Biochemist: The target is an ANTAR domain-containing protein: MEVSSDGDGDGLAGREKRLEDLVVSLAEDNAHLQRALDSRILIEQAKGVLAERFALDVGDAFELLRRSARNNRVRLHDLAARVVESRVTPPEIDVPRPADSPAER

The starting minibinder is: SYIMVRLSRLYFEAIEDHMEAGADPKYEARFEYLKRLFKKVKSGKASEEEAKEFLKEAKKLLDELIND

Structure prediction before any mutation:
């Protein structure tokens, strides 16, 4: 009962407003958390696609994806989505030439 | 409150998942700070101000991780 406005001075209208604000806030949080999950799903899918397309270990595919996003100043999840959605590799994916590979031949 | 603790856990787990997946090391100090604050929130030892601080900073970090 430390909140003196809790249903006395405000009555029904005040309580309803506080509930509406809470519902809006929770909806925003739910959308935010859903975007975080979707981003992770797309990144994992893109890792699999790149690993298959370029015969890479999953770790190397992730590094390719991350490096390509940074070099092209695009969001990682946006590039991942394009990788997953297209059978043609986006031009931002900078596949190392054999001579650029850490293994020399 | 119950809702605040549950929401804090969801945000922390989302951040943790992104960090474990290989997020940029520049986020590590903020992640460690949030980890310590979350321990207080989930144990019931956090003040109201500390719980609000956790959610504010967690939302900010998660948004940066998604948009990185």
């Amino acid at each position: 009962m430390e909140v003196s406005s809790d249903g006395d001075g405000d009555g029904l209208a005040g309580r309803e407003k506080r509930l509406e604000d809470l519902v809006v806030s929770l909806a925003e949080d739910n959308a935010h958390l859903q975007r975080a999950l979707d981003s992770r799903i797309l990144i994992e899918q893109a890792k699999g696609v790149l690993a298959e397309r370029f015969a890479l270990d999953v770790g190397d595919a992730f590094e390719l994806l991350r490096r390509s996003a940074r070099n092209n100043r695009v969001r990682l999840h946006d590039l991942a989505a394009r990788v997953v959605e297209s059978r043609v590799t986006p031009p931002e994916i900078d596949v190392p030439r054999p001579a650029d590979s850490p293994a020399e031949r | 409150s119950y809702i605040m603790v549950r929401l804090s856990r969801l945000y922390f787990e989302a951040i943790e998942d992104h960090m474990e997946a290989g997020a940029d090391p520049k986020y590590e100090a903020r992640f460690e700070y949030l980890k310590r604050l979350f321990k207080k929130v989930k144990s019931g030892k956090a003040s109201e101000e500390e719980a609000k601080e956790f959610l504010k900073e967690a939302k900010k970090l998660l948004d940066e991780l998604i948009n990185d």

All structures and binding effects here are computed predictions, untested by experiment.

Is a binder with lysine in place of Leu10, glutamine in place of His18 and methionine in place of Ile66 better, worse or the same?

Structural biologist: Predicted to be worse, so the start remains our working design. Met66 adds contact with target Arg35, but Gln18 loses histidine's hydrogen bond to the target's Ala36 backbone, and binder Asp17 loses its salt bridge to target Arg40. No single mutation can be blamed.

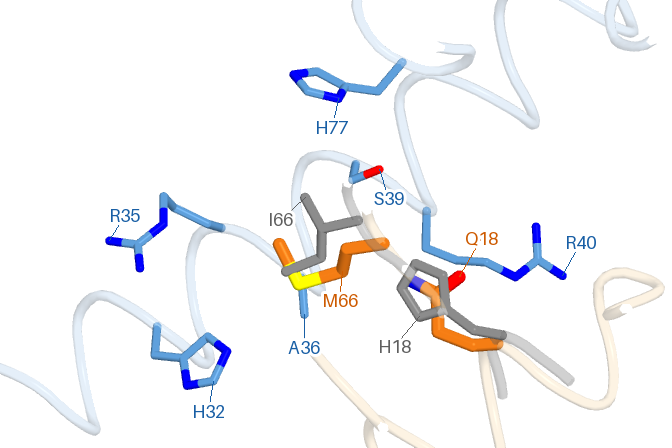
Methionine in place of Ile66 and glutamine in place of His18 near target Arg35, Ala36 and Arg40, with old side chains gray, new ones orange and target residues blue. Dashes in these pictures mark polar contacts in a single prediction; the text counts only contacts that most of the models share.

Biochemist: Which direction does binding move with methionine in place of His18?

Structural biologist: Sharply downward, in the prediction. Histidine, on the binder's first helix, meets target Ala36 and Arg40, whereas the variant cannot be placed reliably. A flexible chain may be a poor substitute for that ring.

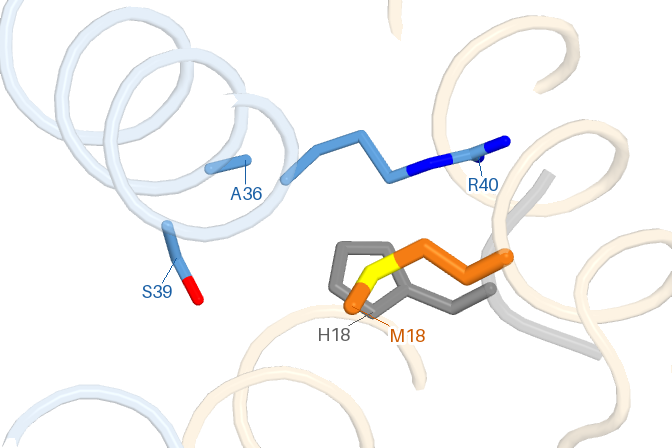
Methionine in place of His18, beside target Ala36, Ser39 and Arg40.

Biochemist: Does leucine in place of Asp63 tend to improve or spoil binding?

Structural biologist: It is expected to spoil it badly, and no convincing complex emerges. This third-helix aspartate only grazes target His32, so its contacts here don't explain so large a loss.

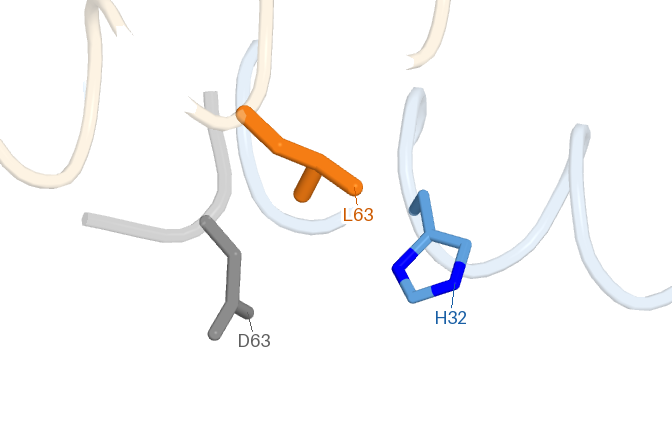
Leucine in place of Asp63, beside target His32.

Biochemist: Characterise the effect of valine in place of Ile3, asparagine in place of Leu10 and histidine in place of Leu62.

Structural biologist: Very unfavourable: predicted binding suffers, with no dependable arrangement. Binder Leu10 normally rests against target Leu33, and binder Leu62 against target His32 and Ala36. Making both polar may weaken that hydrophobic contact.

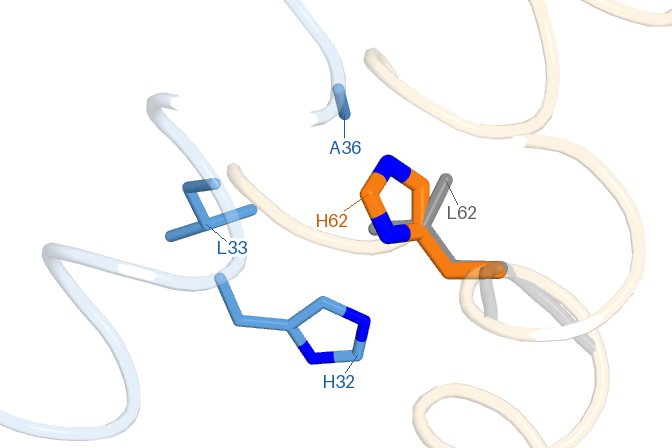
Histidine in place of Leu62, overlaid on the earlier pose near target His32, Leu33 and Ala36.

Biochemist: Briefly, what about arginine in place of Leu7 with methionine in place of Ile66?

Structural biologist: That improves predicted binding, and both enter the working design. Where leucine merely lay against target Asp29, Arg7 pairs with its negative charge and also contacts target Leu26. The longer Met66 reaches target Arg35 as well as Ala36, and binder Ile3 settles against target Leu22.

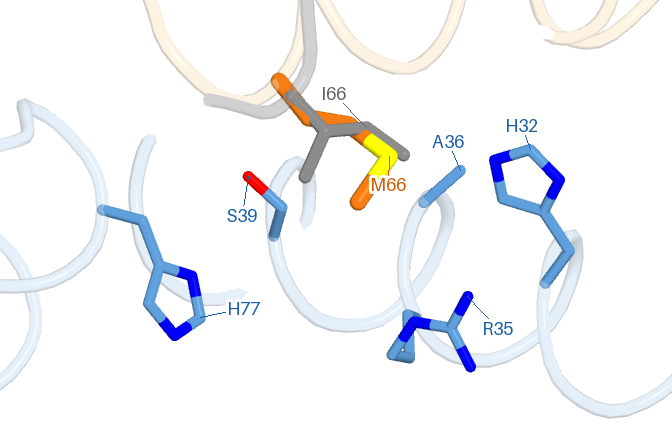
Methionine in place of Ile66, near target Arg35, Ala36 and His77.

Biochemist: With glycine in place of Asp17, does the binder hold on more or less avidly?

Structural biologist: Apparently neither; modelled binding is about unchanged, and Asp17 stays. Its salt bridge to target Arg40 gives way to a backbone hydrogen bond. New contacts elsewhere, including a salt bridge from binder Asp24 to target Arg66, may compensate.

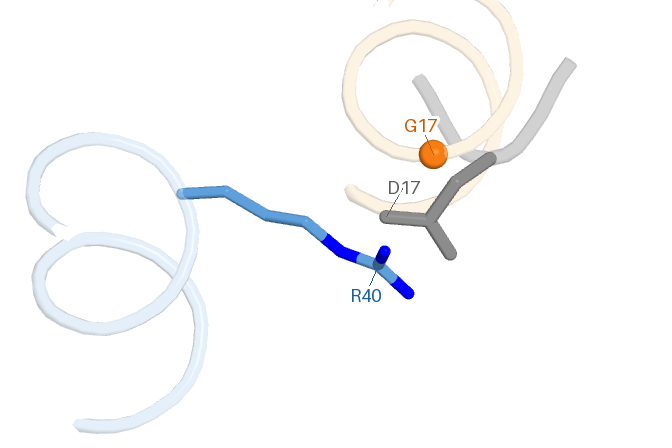
Glycine in place of Asp17, beside target Arg40.

Biochemist: Is glutamine in place of Ala14 better than the working design, worse or the same?

Structural biologist: Worse, by prediction. The larger, polar side chain only skims target Leu33, Ala36 and Leu37, while binder His18 loses its packing against target Ala36, and binder Leu62 against target His32. Glutamine may crowd the interface.

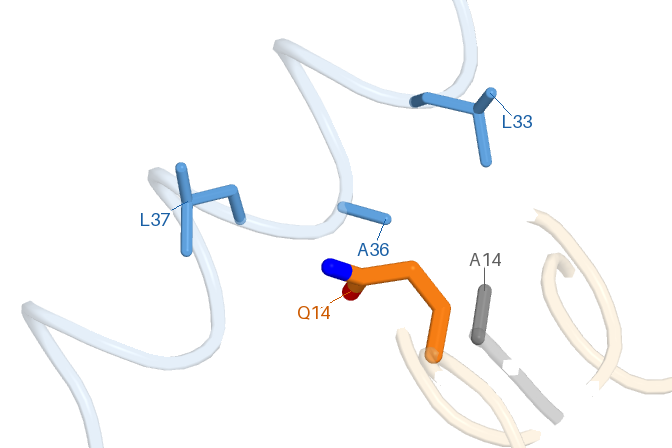
Glutamine in place of Ala14, near target Leu33, Ala36 and Leu37.

Biochemist: Which way does binding move with leucine in place of Arg7?

Structural biologist: Steeply downward, as computed. This reversal gives up the salt bridge to target Asp29 and the contact with target Leu26. Because binder Met66 remains, the step isolates the value of arginine, which we keep.

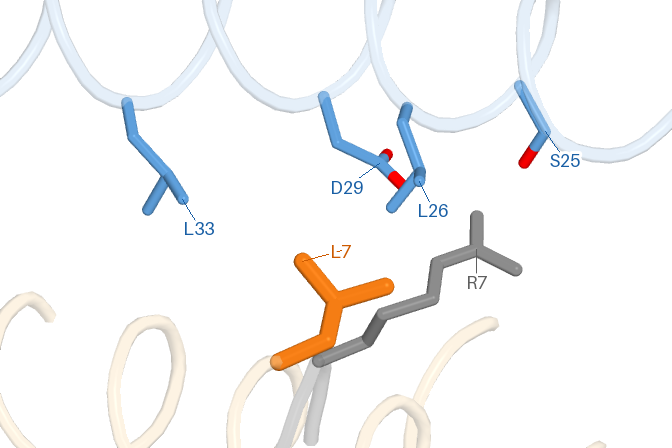
Leucine in place of Arg7, near target Leu26 and Asp29.

Biochemist: Does phenylalanine in place of His18 improve binding or spoil it?

Structural biologist: It is predicted to improve it, and Phe18 joins the working design. Both rings lie against target Ala36 and Arg40, so the partners are unchanged. The more hydrophobic ring perhaps better suits alanine's methyl group and the hydrocarbon stretch of arginine.

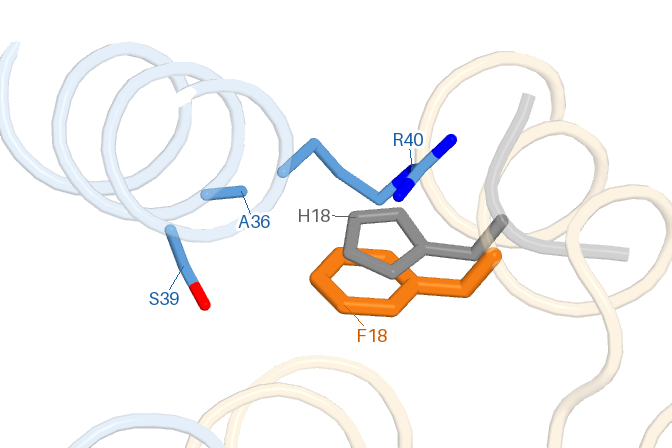
Phenylalanine in place of His18, beside target Ala36, Ser39 and Arg40.

Biochemist: How would you characterise lysine in place of Leu10, asparagine in place of Glu20 and phenylalanine in place of Tyr27?

Structural biologist: Favourable: computed binding improves, and all three carry forward. Lys10 lies against target Leu33 as leucine did, presumably through its long carbon chain. Binder positions 20 and 27 make no lasting target contact before or after, so the contacts leave the gain unexplained.

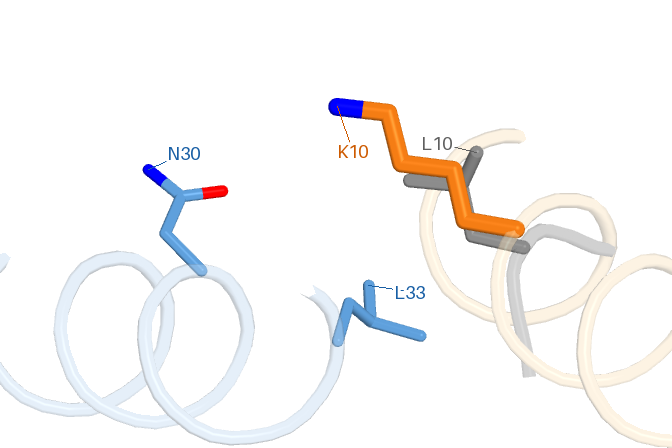
Lysine in place of Leu10, near target Asn30 and Leu33.

Biochemist: In brief, what do glutamate in place of Asp17, tyrosine in place of Leu62 and leucine in place of Met66 do?

Structural biologist: They severely impair predicted binding, leaving the binder's placement uncertain. The original residues line the target helix from His32 to Arg40. Tyrosine may be too bulky beside target His32 and Ala36, though any of the mutations could contribute.

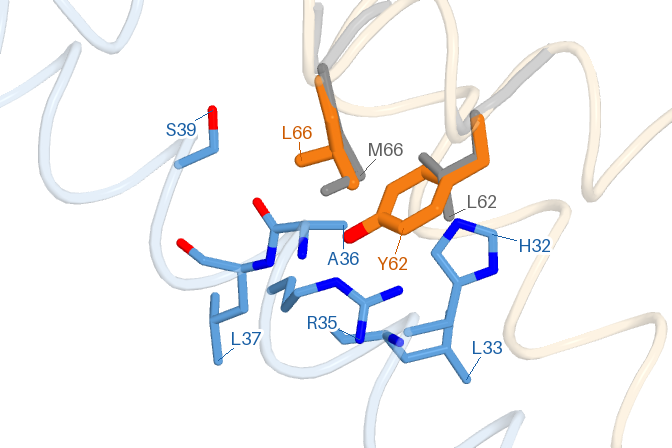
Leucine in place of Met66 and tyrosine in place of Leu62, overlaid on the earlier pose near target His32, Arg35 and Ala36.

Biochemist: Is binding more or less avid with leucine in place of Arg7, serine in place of Ala21 and glycine in place of Ala23?

Structural biologist: Far less avid, the prediction suggests. Ser21 gains a hydrogen bond to target Arg40, but position 7 loses its salt bridge to target Asp29, and the binder's loop residue Gly22 loses its backbone bond to target Arg66. Removing arginine was costly alone and probably matters here too.

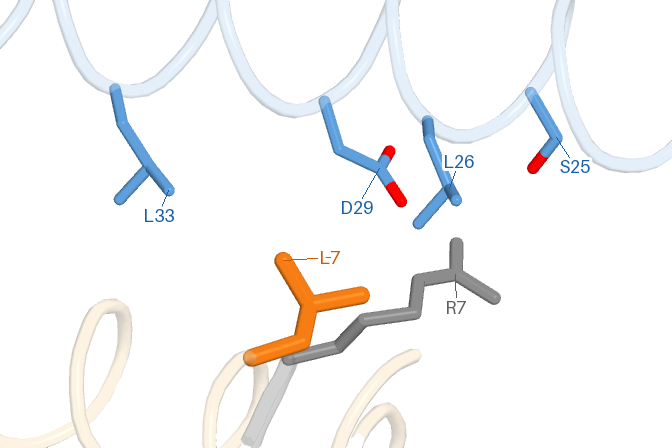
Leucine in place of Arg7, near target Ser25, Leu26 and Asp29.

Biochemist: On the present working design, is leucine in place of Asp63 better, worse or the same?

Structural biologist: Far worse, as modelled. Asp63 by now hydrogen-bonds to target His32, which leucine's side chain cannot do. Binder Tyr11 also loses its hydrogen bond to that histidine, binder Lys59 its contact with it, and binder Asp24 its salt bridge to target Arg70. The aspartate may steady a wider network.

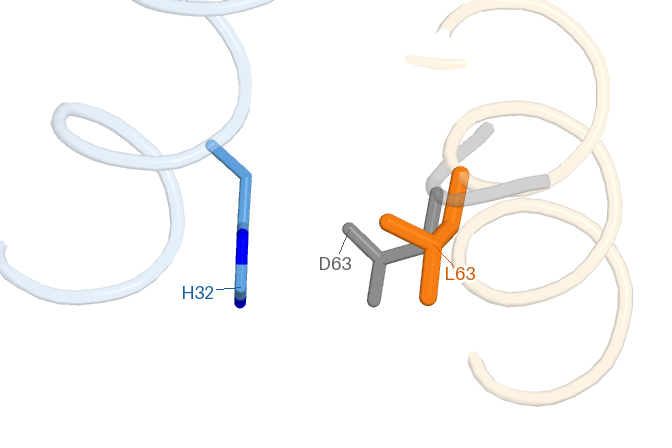
Leucine in place of Asp63, next to target His32.

Biochemist: Where does binding go with leucine in place of Ile3, valine in place of Phe18 and alanine in place of Gly22?

Structural biologist: A long way down, in the prediction. Leu3 still meets target Leu22, but the short Val18 loses target Ala36 and scarcely reaches Arg40. Binder Ala22 trades a backbone hydrogen bond to target Arg66 for contact with target Phe62. Either loss could matter.

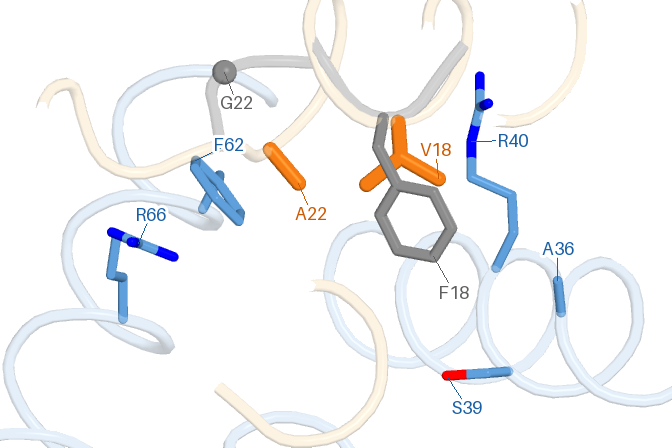
Valine in place of Phe18 and alanine in place of Gly22, near target Ala36, Arg40, Phe62 and Arg66.

Biochemist: Does methionine in place of Phe18 tend to help or spoil binding?

Structural biologist: It tends to spoil predicted binding. Methionine keeps contact with target Arg40 but lets go of Ala36. Taken with the other variants at this position, that suggests a flat ring spans the two best.

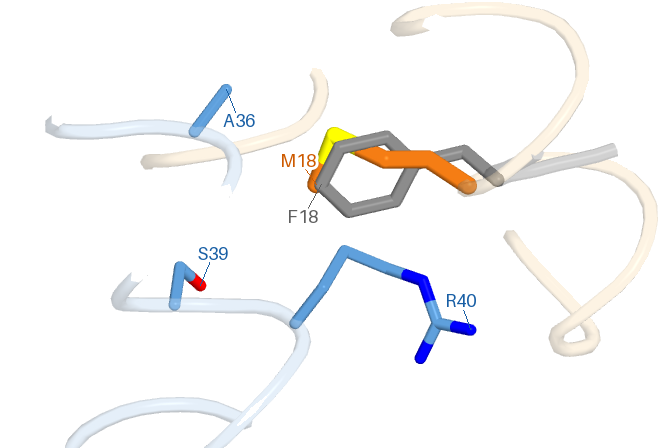
Methionine in place of Phe18, beside target Ala36 and Arg40.

Biochemist: Characterise the effect of lysine in place of Arg7 with tryptophan in place of Met66.

Structural biologist: Strongly unfavourable: modelled binding suffers, and no trustworthy complex appears. Lysine keeps the charge but lacks arginine's forked tip for pairing with target Asp29. Tryptophan may not fit where methionine lies along target Arg35 and Ala36. This step cannot separate those possibilities.

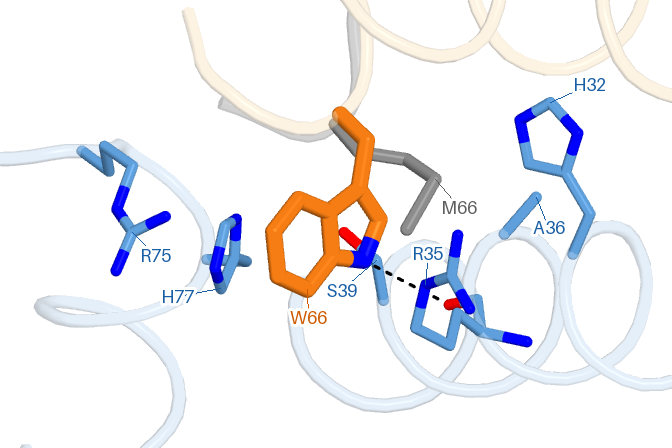
Tryptophan in place of Met66, near target Arg35, Ala36 and His77.

Biochemist: Briefly, alanine in place of Leu62 with tyrosine in place of Asp63?

Structural biologist: That greatly impairs expected binding, with no settled placement. Both original residues engage target His32, so the pair plausibly sacrifices hydrophobic contact and a hydrogen bond at the same spot.

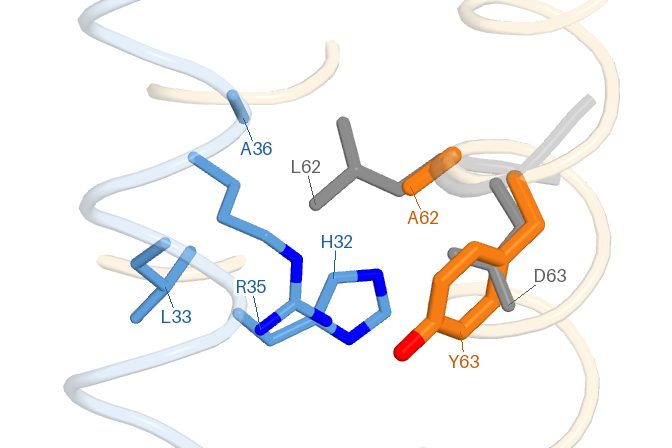
Alanine in place of Leu62 and tyrosine in place of Asp63, overlaid on the earlier pose near target His32 and Ala36.

Biochemist: Does it bind more or less avidly with tryptophan in place of Ile3 and tyrosine in place of both Leu62 and Met66?

Structural biologist: Much less avidly, by prediction, and it sits differently. Trp3 and Tyr62 find no consistent partner, while Tyr66 leaves target Arg35 and Ala36 for Arg70. The original arrangement may lack room for these large rings.

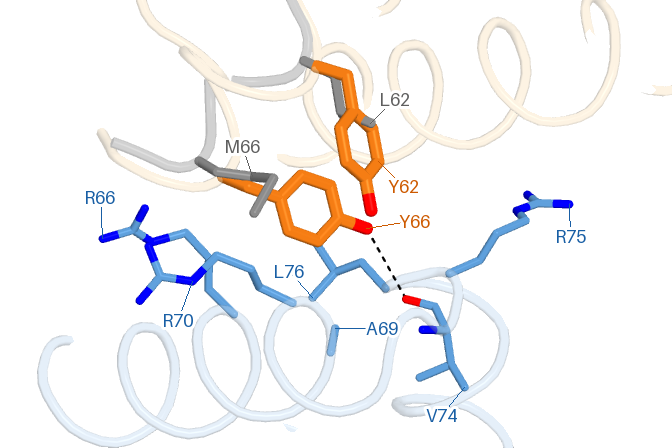
Tyrosine in place of both Met66 and Leu62, with the old binder overlaid on the new pose near target Arg66, Arg70 and Arg75.

Biochemist: Is glutamate in place of Asp24 with phenylalanine in place of Leu62 better, worse or the same?

Structural biologist: Far worse, as computed, with no reliable docking. Glutamate lengthens the loop side chain that pairs with target Arg70, and phenylalanine adds bulk against target His32 and Ala36. Charge and hydrophobicity are preserved, so shape may be the problem.

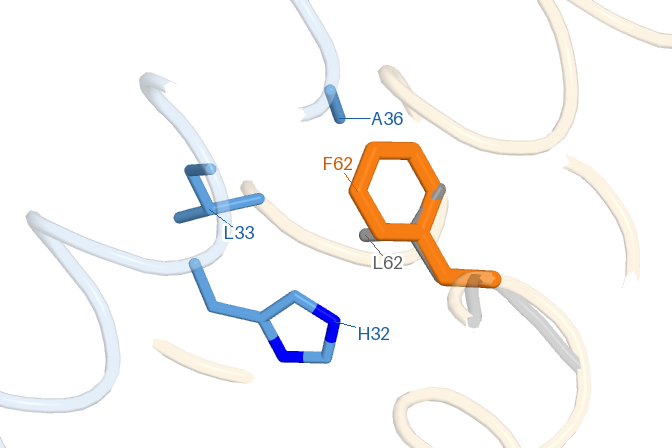
Phenylalanine in place of Leu62, overlaid on the earlier pose near target His32, Leu33 and Ala36.

Biochemist: Which design comes out best overall?

Structural biologist: The one carrying Arg7, Lys10, Phe18, Asn20, Phe27 and Met66, predicted to bind far better than the start, with a confidently modelled interface: SYIMVRRSRKYFEAIEDFMNAGADPKFEARFEYLKRLFKKVKSGKASEEEAKEFLKEAKKLLDELMND

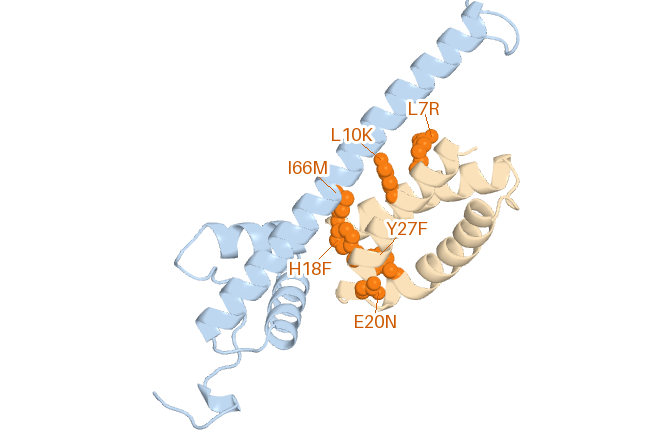
The whole final complex, with the target pale blue, the binder pale orange and side chains that differ from the start as orange spheres.

Biochemist: So what does this target want from a binder?

Structural biologist: On the binder's first helix, the predictions most clearly favour arginine at 7, opposite target Asp29, and phenylalanine at 18, across target Ala36 and Arg40. Between them, binder Tyr11 hydrogen-bonds to target Asp29 and His32, position 10 accepts leucine or lysine against target Leu33, and small alanine beats glutamine at 14. The salt bridge from binder Asp17 appears dispensable.

On the third helix, they favour aspartate at 63 for target His32, alongside Leu62 and Met66, although neither of those two is assessed alone. In the binder's loop, Gly22 and Asp24 engage target Arg66 and Arg70.

They argue against leucine at 7 or 63, against losing the ring at 18 and, less certainly because the mutations come in groups, against replacing Leu62 or putting a large aromatic at 66.